# Tuning an antibody Fv against a DUF2007 protein

The target was a DUF2007 domain-containing protein from Saprospiraceae.

Target sequence: MEGWKKIMTIKDNYLAELKRVFLSKNGIDAMLMSKSQESIKFSLNGIDLYVREGQFEIASILLFENEED

Starting Fv, numbered sequentially along each chain: VH: EVQLLESGGGLVQPGGSLRLSCAASGFTLTTALTSWVRQAPGKGLEWVSSISFGEGTTYYADSVKGRFTISRDNSKNTLYLQMNSLRAEDTAVYYCARLQPTSPRSTIVEIVWGQGTTVTVSS VL: QAVLTQPASLSASPGASASLTCTLRSGFSLRGYDFYWYQQKPGSPPQYLLRYGSDSNKQQGSGVPSRFSGSKDASANAGILLISGLQSEDEADYYCMIFHNSRLVFGGGTKLTVL

The two are predicted to dock like this:
């Protein structure tokens, strides 16, 4: 995806949205994408979390420092 | 208080080797993205290499790839730059730099620079 | 071809404003990058000034006067450092930086002269 960089794959749809919202509140432009070709059922294939390329390093540090199970 | 103390610079002939050190205090290297940035006399800033937080993925500028190796010793909280096959164009002041959020949940990024160590590559 | 381009020099009078540009290469989306700005005086390491991504996503360096501010110029595909109320101590080299592809990318720097 041009201009976007994948930061991680997340199995739980709820956790994926929490991380996207956390990044958004910290000024990081983030996007979720299904790995599936069809409508998302997160439990099977996971959801990819993307950020803008110029924000990848900061987003990675923020997620590392604020790790959740 | 955060400090970065570079050492190991000097005069070396082309083709020679040198190892730079950066002793870090006030933070732990494994929690930061740390970099070497150089500045040739009268020139601008040029990124050389980085090592990421956590497991320590390494990155290199094309101009130094294959000749320079970044590493860290977590027990000594010290960053290294091993420089081999040195060339005249490697002559510069080498800075150690830290990139780290000031707190969890903060996008405040402190880029703290050391005072630099001078490498001169000349016959 | 340089990713970030800065003019080599700029002059302005005390009390005036200086607008320092940092232009992204064609093909790079301005929206995707936060611009980091540094000041460097002779014989000293660079000092962090500020980061600008947008009006809602920016950060002033500790102790950096509010007369230093960041912005973006969409028509020029550039980050901007604005210095208002210029003082003689603002005479320095100014560098912009972005993160791109796991690298730190610096502009070539602008020498600001206050006359």
């Amino acid at each position: 995806m041009e201009g976007w960089k994948k930061i991680m794959t997340i199995k739980d749809n709820y956790l994926a949205e929490l991380k996207r919202v956390f990044l958004s509140k910290n000024g990081i432009d983030a996007m979720l994408m299904s790995k599936s070709q069809e409508s998302i059922k997160f439990s099977l294939n996971g959801i990819d979390l993307y950020v803008r390329e110029g924000q990848f390093e900061i987003a990675s540090i923020l997620l590392f420092e604020n790790e959740e199970d | 208080e955060v400090q970065l103390l570079e050492s190991g610079g000097g005069l070396v002939q082309p083709g020679g080797s040198l190892r730079l050190s950066c002793a870090a205090s006030g933070f732990t290297l494994t929690t930061a993205l740390t970099s070497w940035v150089r500045q040739a006399p009268g020139k601008g800033l040029e990124w050389v290499s980085s090592i990421s937080f956590g497991e320590g993925t390494t990155y290199y500028a094309d101009s130094v790839k294959g000749r320079f190796t970044i590493s860290r010793d977590n027990s000594k909280n010290t960053l290294y730059l091993q420089m081999n096959s040195l060339r005249a164009e490697d002559t510069a002041v080498y800075y150690c730099a830290r990139l780290q959020p000031t707190s969890p949940r903060s996008t405040i990024v402190e880029i703290v620079w050391g005072q630099g160590t001078t490498v001169t590559v000349s016959s | 071809q340089a990713v970030l381009t800065q003019p080599a020099s700029l002059s302005a009078s005390p009390g005036a404003s200086a607008s320092l540009t940092c232009t992204l290469r064609s093909g790079f989306s301005l929206r995707g990058y936060d611009f980091y700005w540094y000041q460097q005086k002779p014989g000293s390491p660079p000092q962090y000034l500020l980061r600008y991504g947008s009006d809602s996503n920016k950060q002033q360096g500790s102790g950096v006067p509010s007369r230093f501010s960041g912005s973006k110029d969409a028509s020029a595909n550039a980050g901007i450092l604005l210095i208002s109320g210029l003082q003689s101590e603002d005479e320095a080299d100014y560098y912009c930086m972005i993160f791109h592809n796991s690298r730190l990318v610096f502009g070539g720097g602008t020498k600001l002269t206050v006359l």

Nothing was measured in a lab: every structure and every effect described here came from a model's predictions.

## Light CDR1 and the heavy loops

The first trial swapped light glycine 32 to lysine, and predicted affinity decreased sharply. Light Gly32 had formed a main-chain hydrogen bond with the backbone of target Gly54, whereas the lysine variant could not be placed reliably. Backbones this close probably left little room for a long side chain. The starting design remained the baseline, the best so far and the parent of the next variant.

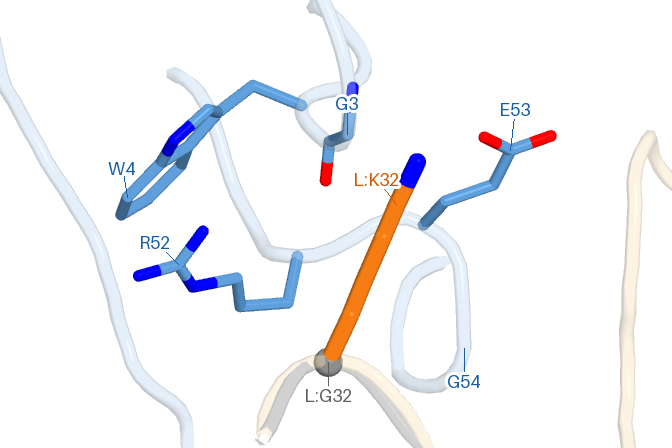
Light glycine 32 (gray) to lysine (orange), overlaid on the earlier pose, with target residues including Arg52, Glu53 and Gly54 in blue. Here and below, any dashes link polar atoms that lie close in one sampled model; the text counts only contacts that most of the models share.

Swapping heavy phenylalanine 53 to leucine was predicted to boost binding. Both side chains rested against Ser60, Ile61 and Phe64 on a target helix. Elsewhere, heavy Arg105 gained a backbone hydrogen bond to target Glu65, heavy Thr107 a hydrogen bond to target Asn26, and light His100 packing against target Glu53. The smaller leucine may have let the Fv settle better while keeping the hydrophobic contact. This variant became the baseline.

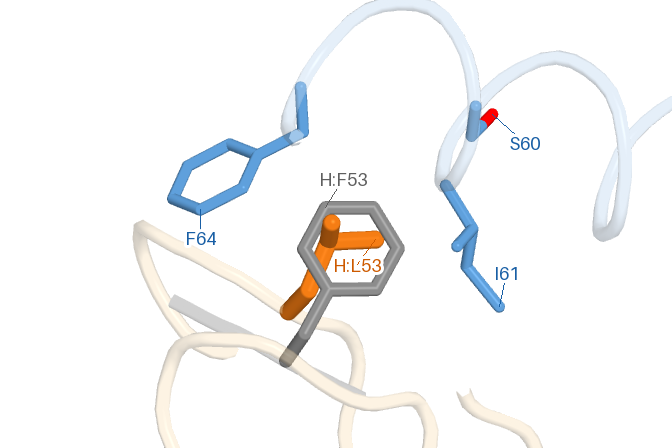
Heavy phenylalanine 53 to leucine, beside target Ser60, Ile61 and Phe64.

With heavy serine 106 changed to valine, the Fv was much less likely to bind, by the model. Either residue only grazed target Leu62, so direct contacts did not explain the drop. However, the new hydrogen bonds from heavy Arg105 and Thr107 disappeared, as did packing between heavy Leu99 and target Glu57. The branched valine may have altered the shape of heavy CDR3.

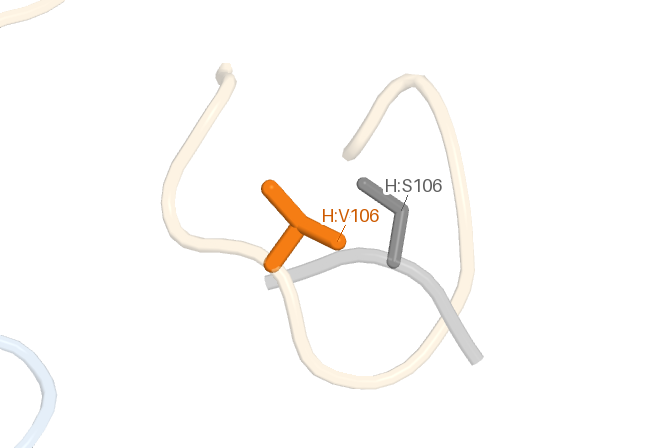
Heavy serine 106 to valine, with no target residue near enough to show.

## The light loops

Changing light asparagine 57 to aspartate was predicted to diminish binding greatly. The asparagine had lain against target Gly27 and hydrogen-bonded to its backbone; with aspartate, the model found no dependable arrangement. The two are similar in shape, but aspartate carries a negative charge and lacks the amide donor, which would make it a poor partner for a backbone carbonyl.

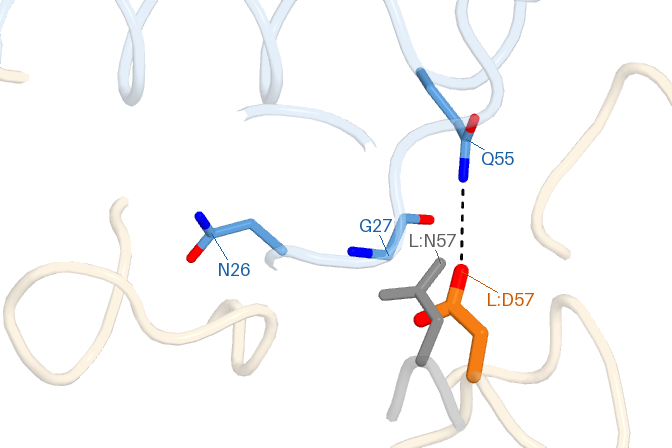
Light asparagine 57 to aspartate, near target Asn26, Gly27 and Gln55.

The next trial took light arginine 31 to serine, and predicted affinity increased. The arginine had pressed against target Arg52, bringing positive charges together. Serine hydrogen-bonded to that residue instead, and light Ser29 began to do so too. Relief of charge repulsion was a plausible cause, and the swap joined the baseline.

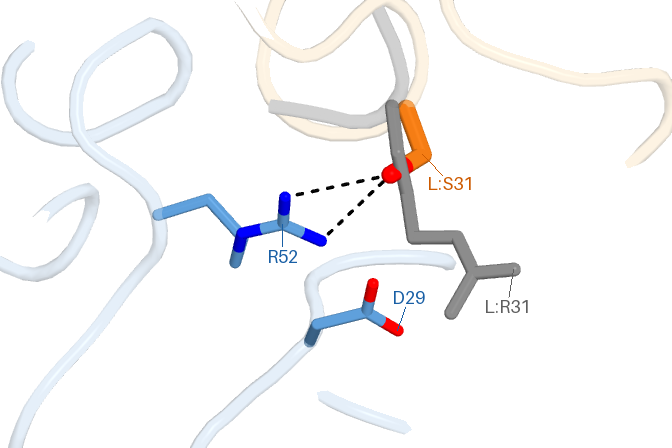
Light arginine 31 to serine, with target Asp29 and Arg52.

Swapping light serine 102 to tyrosine made binding far less likely, by the model. Serine had hydrogen-bonded to target Lys5, while tyrosine lay against target Phe56 and Glu57 and made a backbone hydrogen bond to the latter. Light Asn57 and Asn101 gained hydrogen bonds, but light Ser29 and Ser31 lost theirs to target Arg52, and heavy Arg105 lost its bond to target Glu65. Accommodating the large ring may have shifted the wider interface.

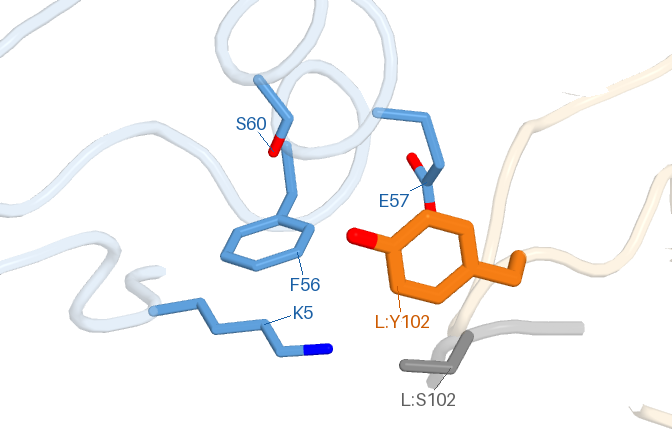
Light serine 102 to tyrosine, among target Lys5, Phe56, Glu57 and Ser60.

Predicted affinity fell steeply on changing light asparagine 101 to tyrosine. Light Asn101 had made a backbone hydrogen bond to target Glu53, and the variant had no trustworthy docked position. Tyrosine has the same backbone atoms, so its bulk or its effect on loop shape was the likelier problem.

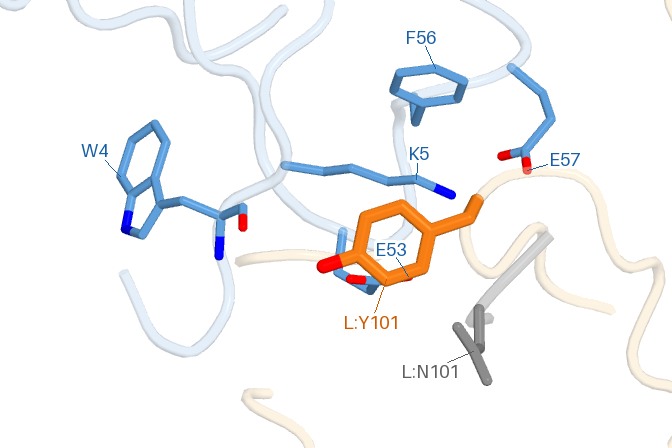
Light asparagine 101 to tyrosine, overlaid on the earlier pose, with target Trp4, Lys5, Glu53, Phe56 and Glu57.

## Heavy CDR3

Taking heavy valine 109 to serine was predicted to diminish binding severely. Valine had nestled against target Ile58, Ile61 and Leu62, whereas serine held no lasting contact. Heavy Leu99, Arg105 and Thr107 also lost contacts with target Glu57, Glu65 and Phe22, respectively. A small polar group presumably could not cover this hydrophobic patch or steady the surrounding loop.

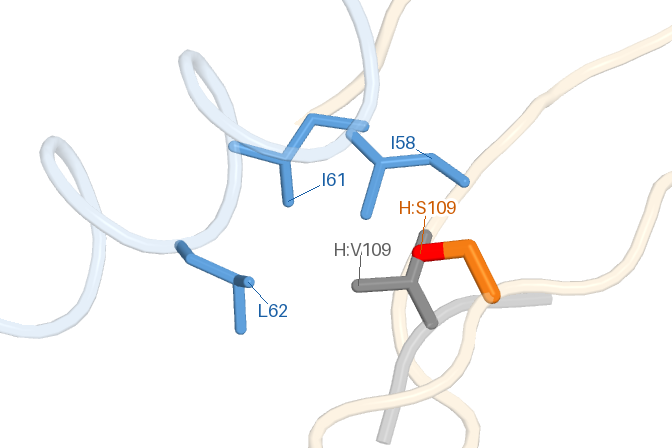
Heavy valine 109 to serine, facing target Ile58, Ile61 and Leu62.

A swap of heavy proline 101 to methionine brought a large decrease in predicted affinity. Methionine kept proline's contacts with target Ile61 and Glu65 and also reached Leu62. Yet heavy Arg105 lost its bond to target Glu65, and heavy Thr107 left target Phe22. Proline's ring restricts the backbone, and that restraint may have mattered more than extra reach.

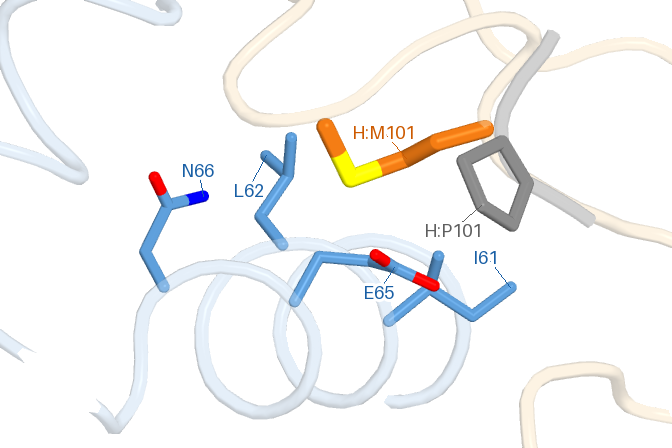
Heavy proline 101 to methionine, with target Ile61, Leu62, Glu65 and Asn66.

Changing heavy leucine 99 to aspartate left the Fv much less likely to bind, by the model. Leucine had packed against target Glu57 and Ile61, but aspartate only brushed Ile61. Heavy Leu53 lost its contact with target Ser60, and heavy Pro101 and Arg105 lost theirs with target Glu65. A carboxylate was probably unwelcome beside both a hydrophobic side chain and another acid.

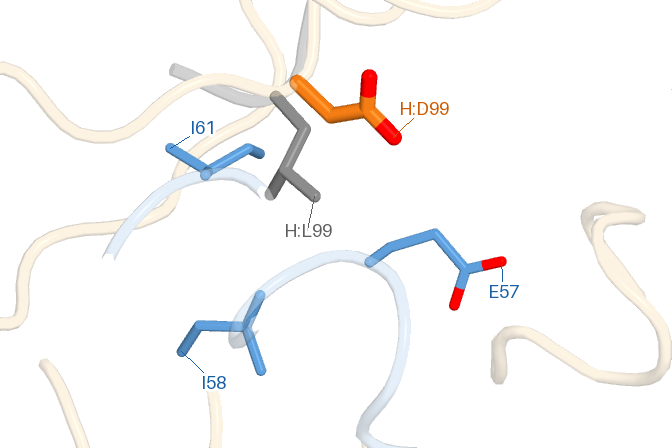
Heavy leucine 99 to aspartate, near target Glu57, Ile58 and Ile61.

The trial of heavy isoleucine 111 to phenylalanine increased predicted affinity. Neither residue touched the target consistently, although heavy Thr31 gained a hydrogen bond to target Glu65. The contacts offered no direct explanation; the ring may have adjusted packing within the Fv. The swap was carried into the baseline.

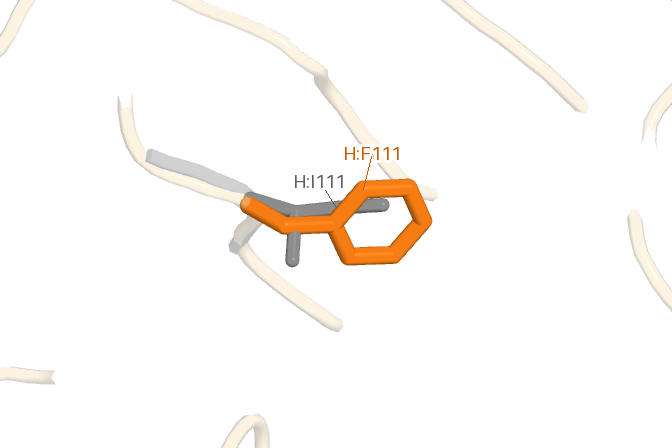
Heavy isoleucine 111 to phenylalanine, with no target residue close enough to draw.

Swapping heavy leucine 99 to isoleucine was predicted to diminish binding. Isoleucine kept the contact with target Ile61 but not with Glu57. Heavy Val109 also came away from target Ile61, and heavy Thr31 lost its bond to target Glu65. Together with the aspartate trial, this suggested that shape mattered as well as hydrophobicity, since isoleucine branches nearer the backbone than leucine does.

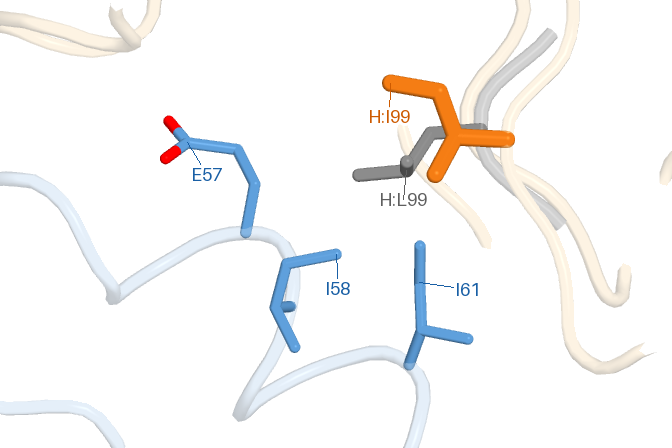
Heavy leucine 99 to isoleucine, beside target Glu57, Ile58 and Ile61.

## Polar contacts of light CDR3 and CDR1

Changing light serine 102 to histidine left predicted affinity about the same. The hydrogen bond to target Lys5 gave way to packing against Lys5 and Phe56, and heavy Arg105 gained a salt bridge with target Glu68. Unlike tyrosine, the smaller ring apparently fitted without disturbing light CDR1. The baseline kept serine.

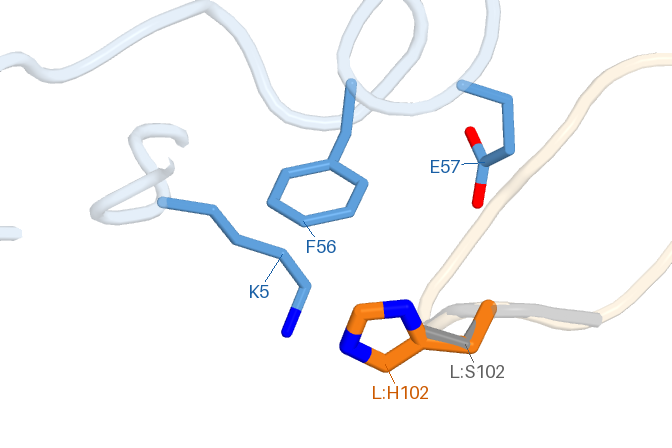
Light serine 102 to histidine, with target Lys5, Phe56 and Glu57.

With light aspartate 34 swapped to serine, the Fv was about as likely to bind, by the model. Aspartate had hydrogen-bonded to target Gln55, while serine only skimmed Gly54, Gln55 and Ile58. Light Asn57 gained a bond to the backbone of target Asn26, so the lost bond may have been either minor or compensated. The swap was not kept.

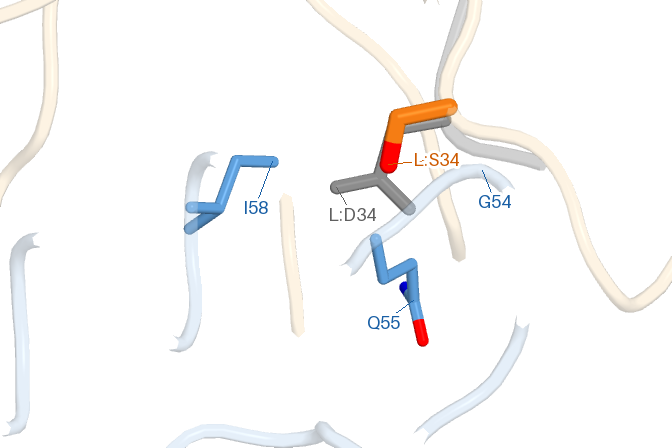
Light aspartate 34 to serine, near target Gly54, Gln55 and Ile58.

Taking light serine 31 to alanine had little effect on predicted binding. Alanine made only glancing contact with target Asp29 and Arg52, and light positions 29 and 31 no longer hydrogen-bonded to Arg52. This supported the idea that the earlier gain came mainly from removing arginine. Serine stayed in the baseline.

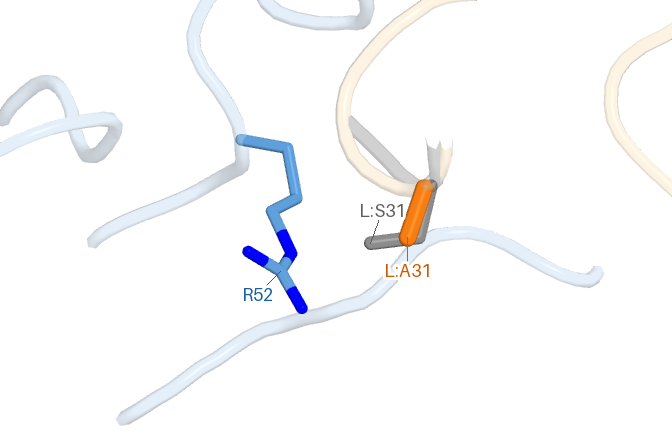
Light serine 31 to alanine, beside target Arg52.

## Around target Phe64 and Gly27

Predicted affinity held steady when heavy threonine 31 was changed to serine. Both leaned on target Phe64, but only threonine hydrogen-bonded to target Glu65. That bond therefore seemed dispensable, and unlikely by itself to explain the benefit of heavy Phe111. The baseline retained threonine.

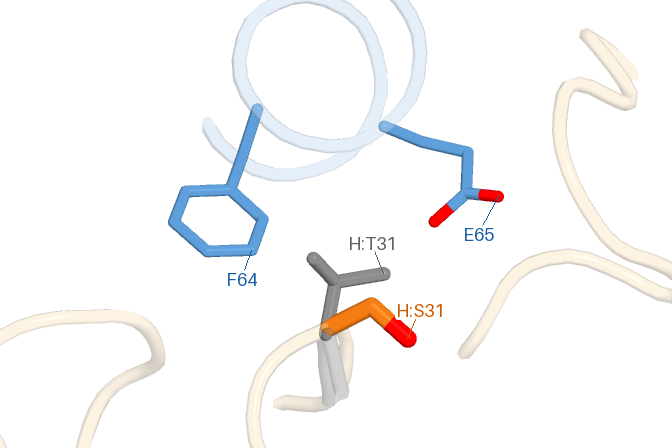
Heavy threonine 31 to serine, with target Phe64 and Glu65.

Swapping light serine 54 to threonine was predicted neither to boost nor to diminish binding appreciably. Serine had only brushed target Gly27, and threonine made no persistent contact. Heavy Thr107 gained a hydrogen bond to target Asn26 while heavy Thr31 lost its bond to target Glu65. The position appeared peripheral, and the baseline was unchanged.

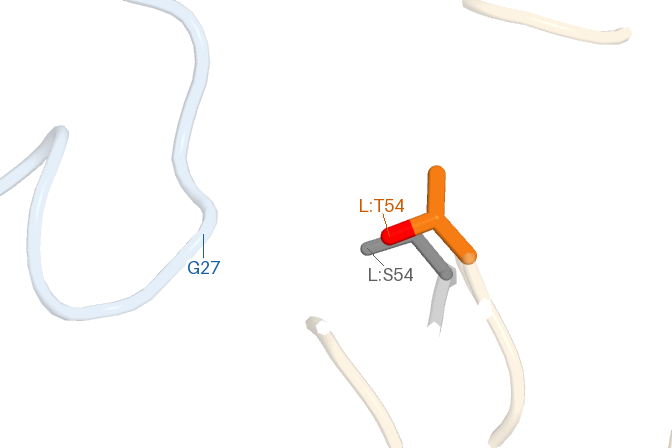
Light serine 54 to threonine, near target Gly27.

Changing heavy glycine 54 to leucine left binding roughly as likely, by the model. Leucine packed against target Phe64, which glycine had scarcely reached, and heavy Thr107 gained contact with target Leu62. The added packing may have been offset by the loss of glycine's backbone freedom. This swap was not carried forward.

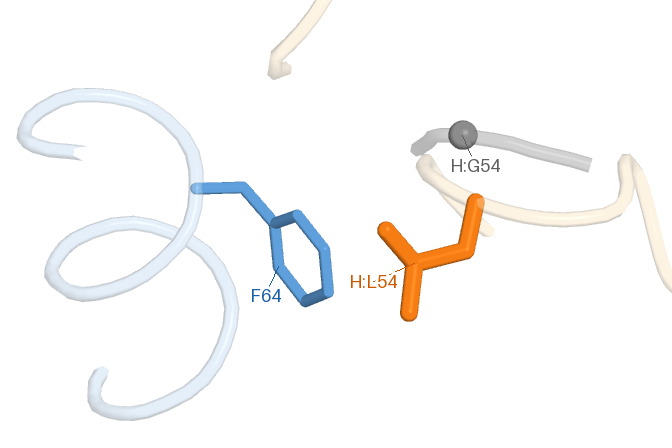
Heavy glycine 54 to leucine, beside target Phe64.

## The whole interface

The best design combined heavy phenylalanine 53 to leucine, light arginine 31 to serine and heavy isoleucine 111 to phenylalanine. Its predicted affinity was far higher than that of the starting Fv, and its interface was modelled with confidence.

Best design: VH: EVQLLESGGGLVQPGGSLRLSCAASGFTLTTALTSWVRQAPGKGLEWVSSISLGEGTTYYADSVKGRFTISRDNSKNTLYLQMNSLRAEDTAVYYCARLQPTSPRSTIVEFVWGQGTTVTVSS VL: QAVLTQPASLSASPGASASLTCTLRSGFSLSGYDFYWYQQKPGSPPQYLLRYGSDSNKQQGSGVPSRFSGSKDASANAGILLISGLQSEDEADYYCMIFHNSRLVFGGGTKLTVL

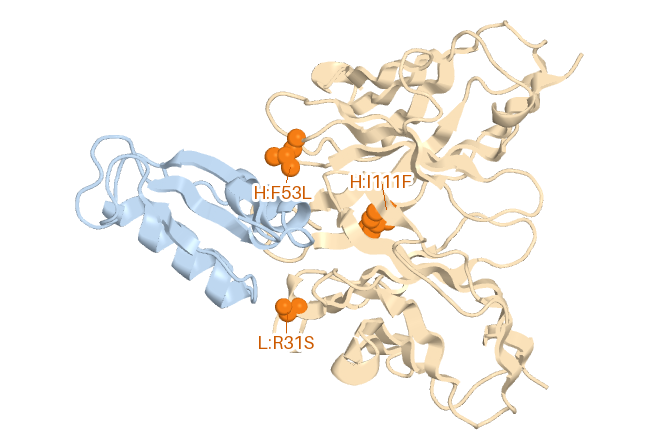
The whole final complex, with the target in pale blue, the Fv in pale orange and the side chains that differ from the start as orange spheres.

On the heavy chain, the predictions favored well-fitted hydrophobic side chains against the target's helical surface from Glu57 to Glu65. Heavy Val109 covered target Ile58, Ile61 and Leu62, while heavy Leu53, Leu99 and Pro101 converged on target Ile61. Leucine was preferred to phenylalanine at heavy 53 and to isoleucine at heavy 99. Heavy Ser106 and Phe111 were also favored despite little or no target contact, perhaps because they supported the loop.

On the light chain, the predictions favored Gly32 against target Gly54, Asn57 against target Gly27, Asn101 beside target Glu53, and a small neutral residue at position 31 next to target Arg52. Serine or histidine served at light 102, and the swaps tried at light 34 and 54 and heavy 31 and 54 were tolerated.

The model disfavored like charges near target Arg52 or Glu57, an acid facing the backbone of target Gly27, and polar residues on the hydrophobic patch. It also disfavored lysine at light 32, tyrosine at light 101 or 102, methionine at heavy 101 and valine at heavy 106. Extra local contacts were no guarantee of higher predicted affinity, especially when the rest of the interface loosened.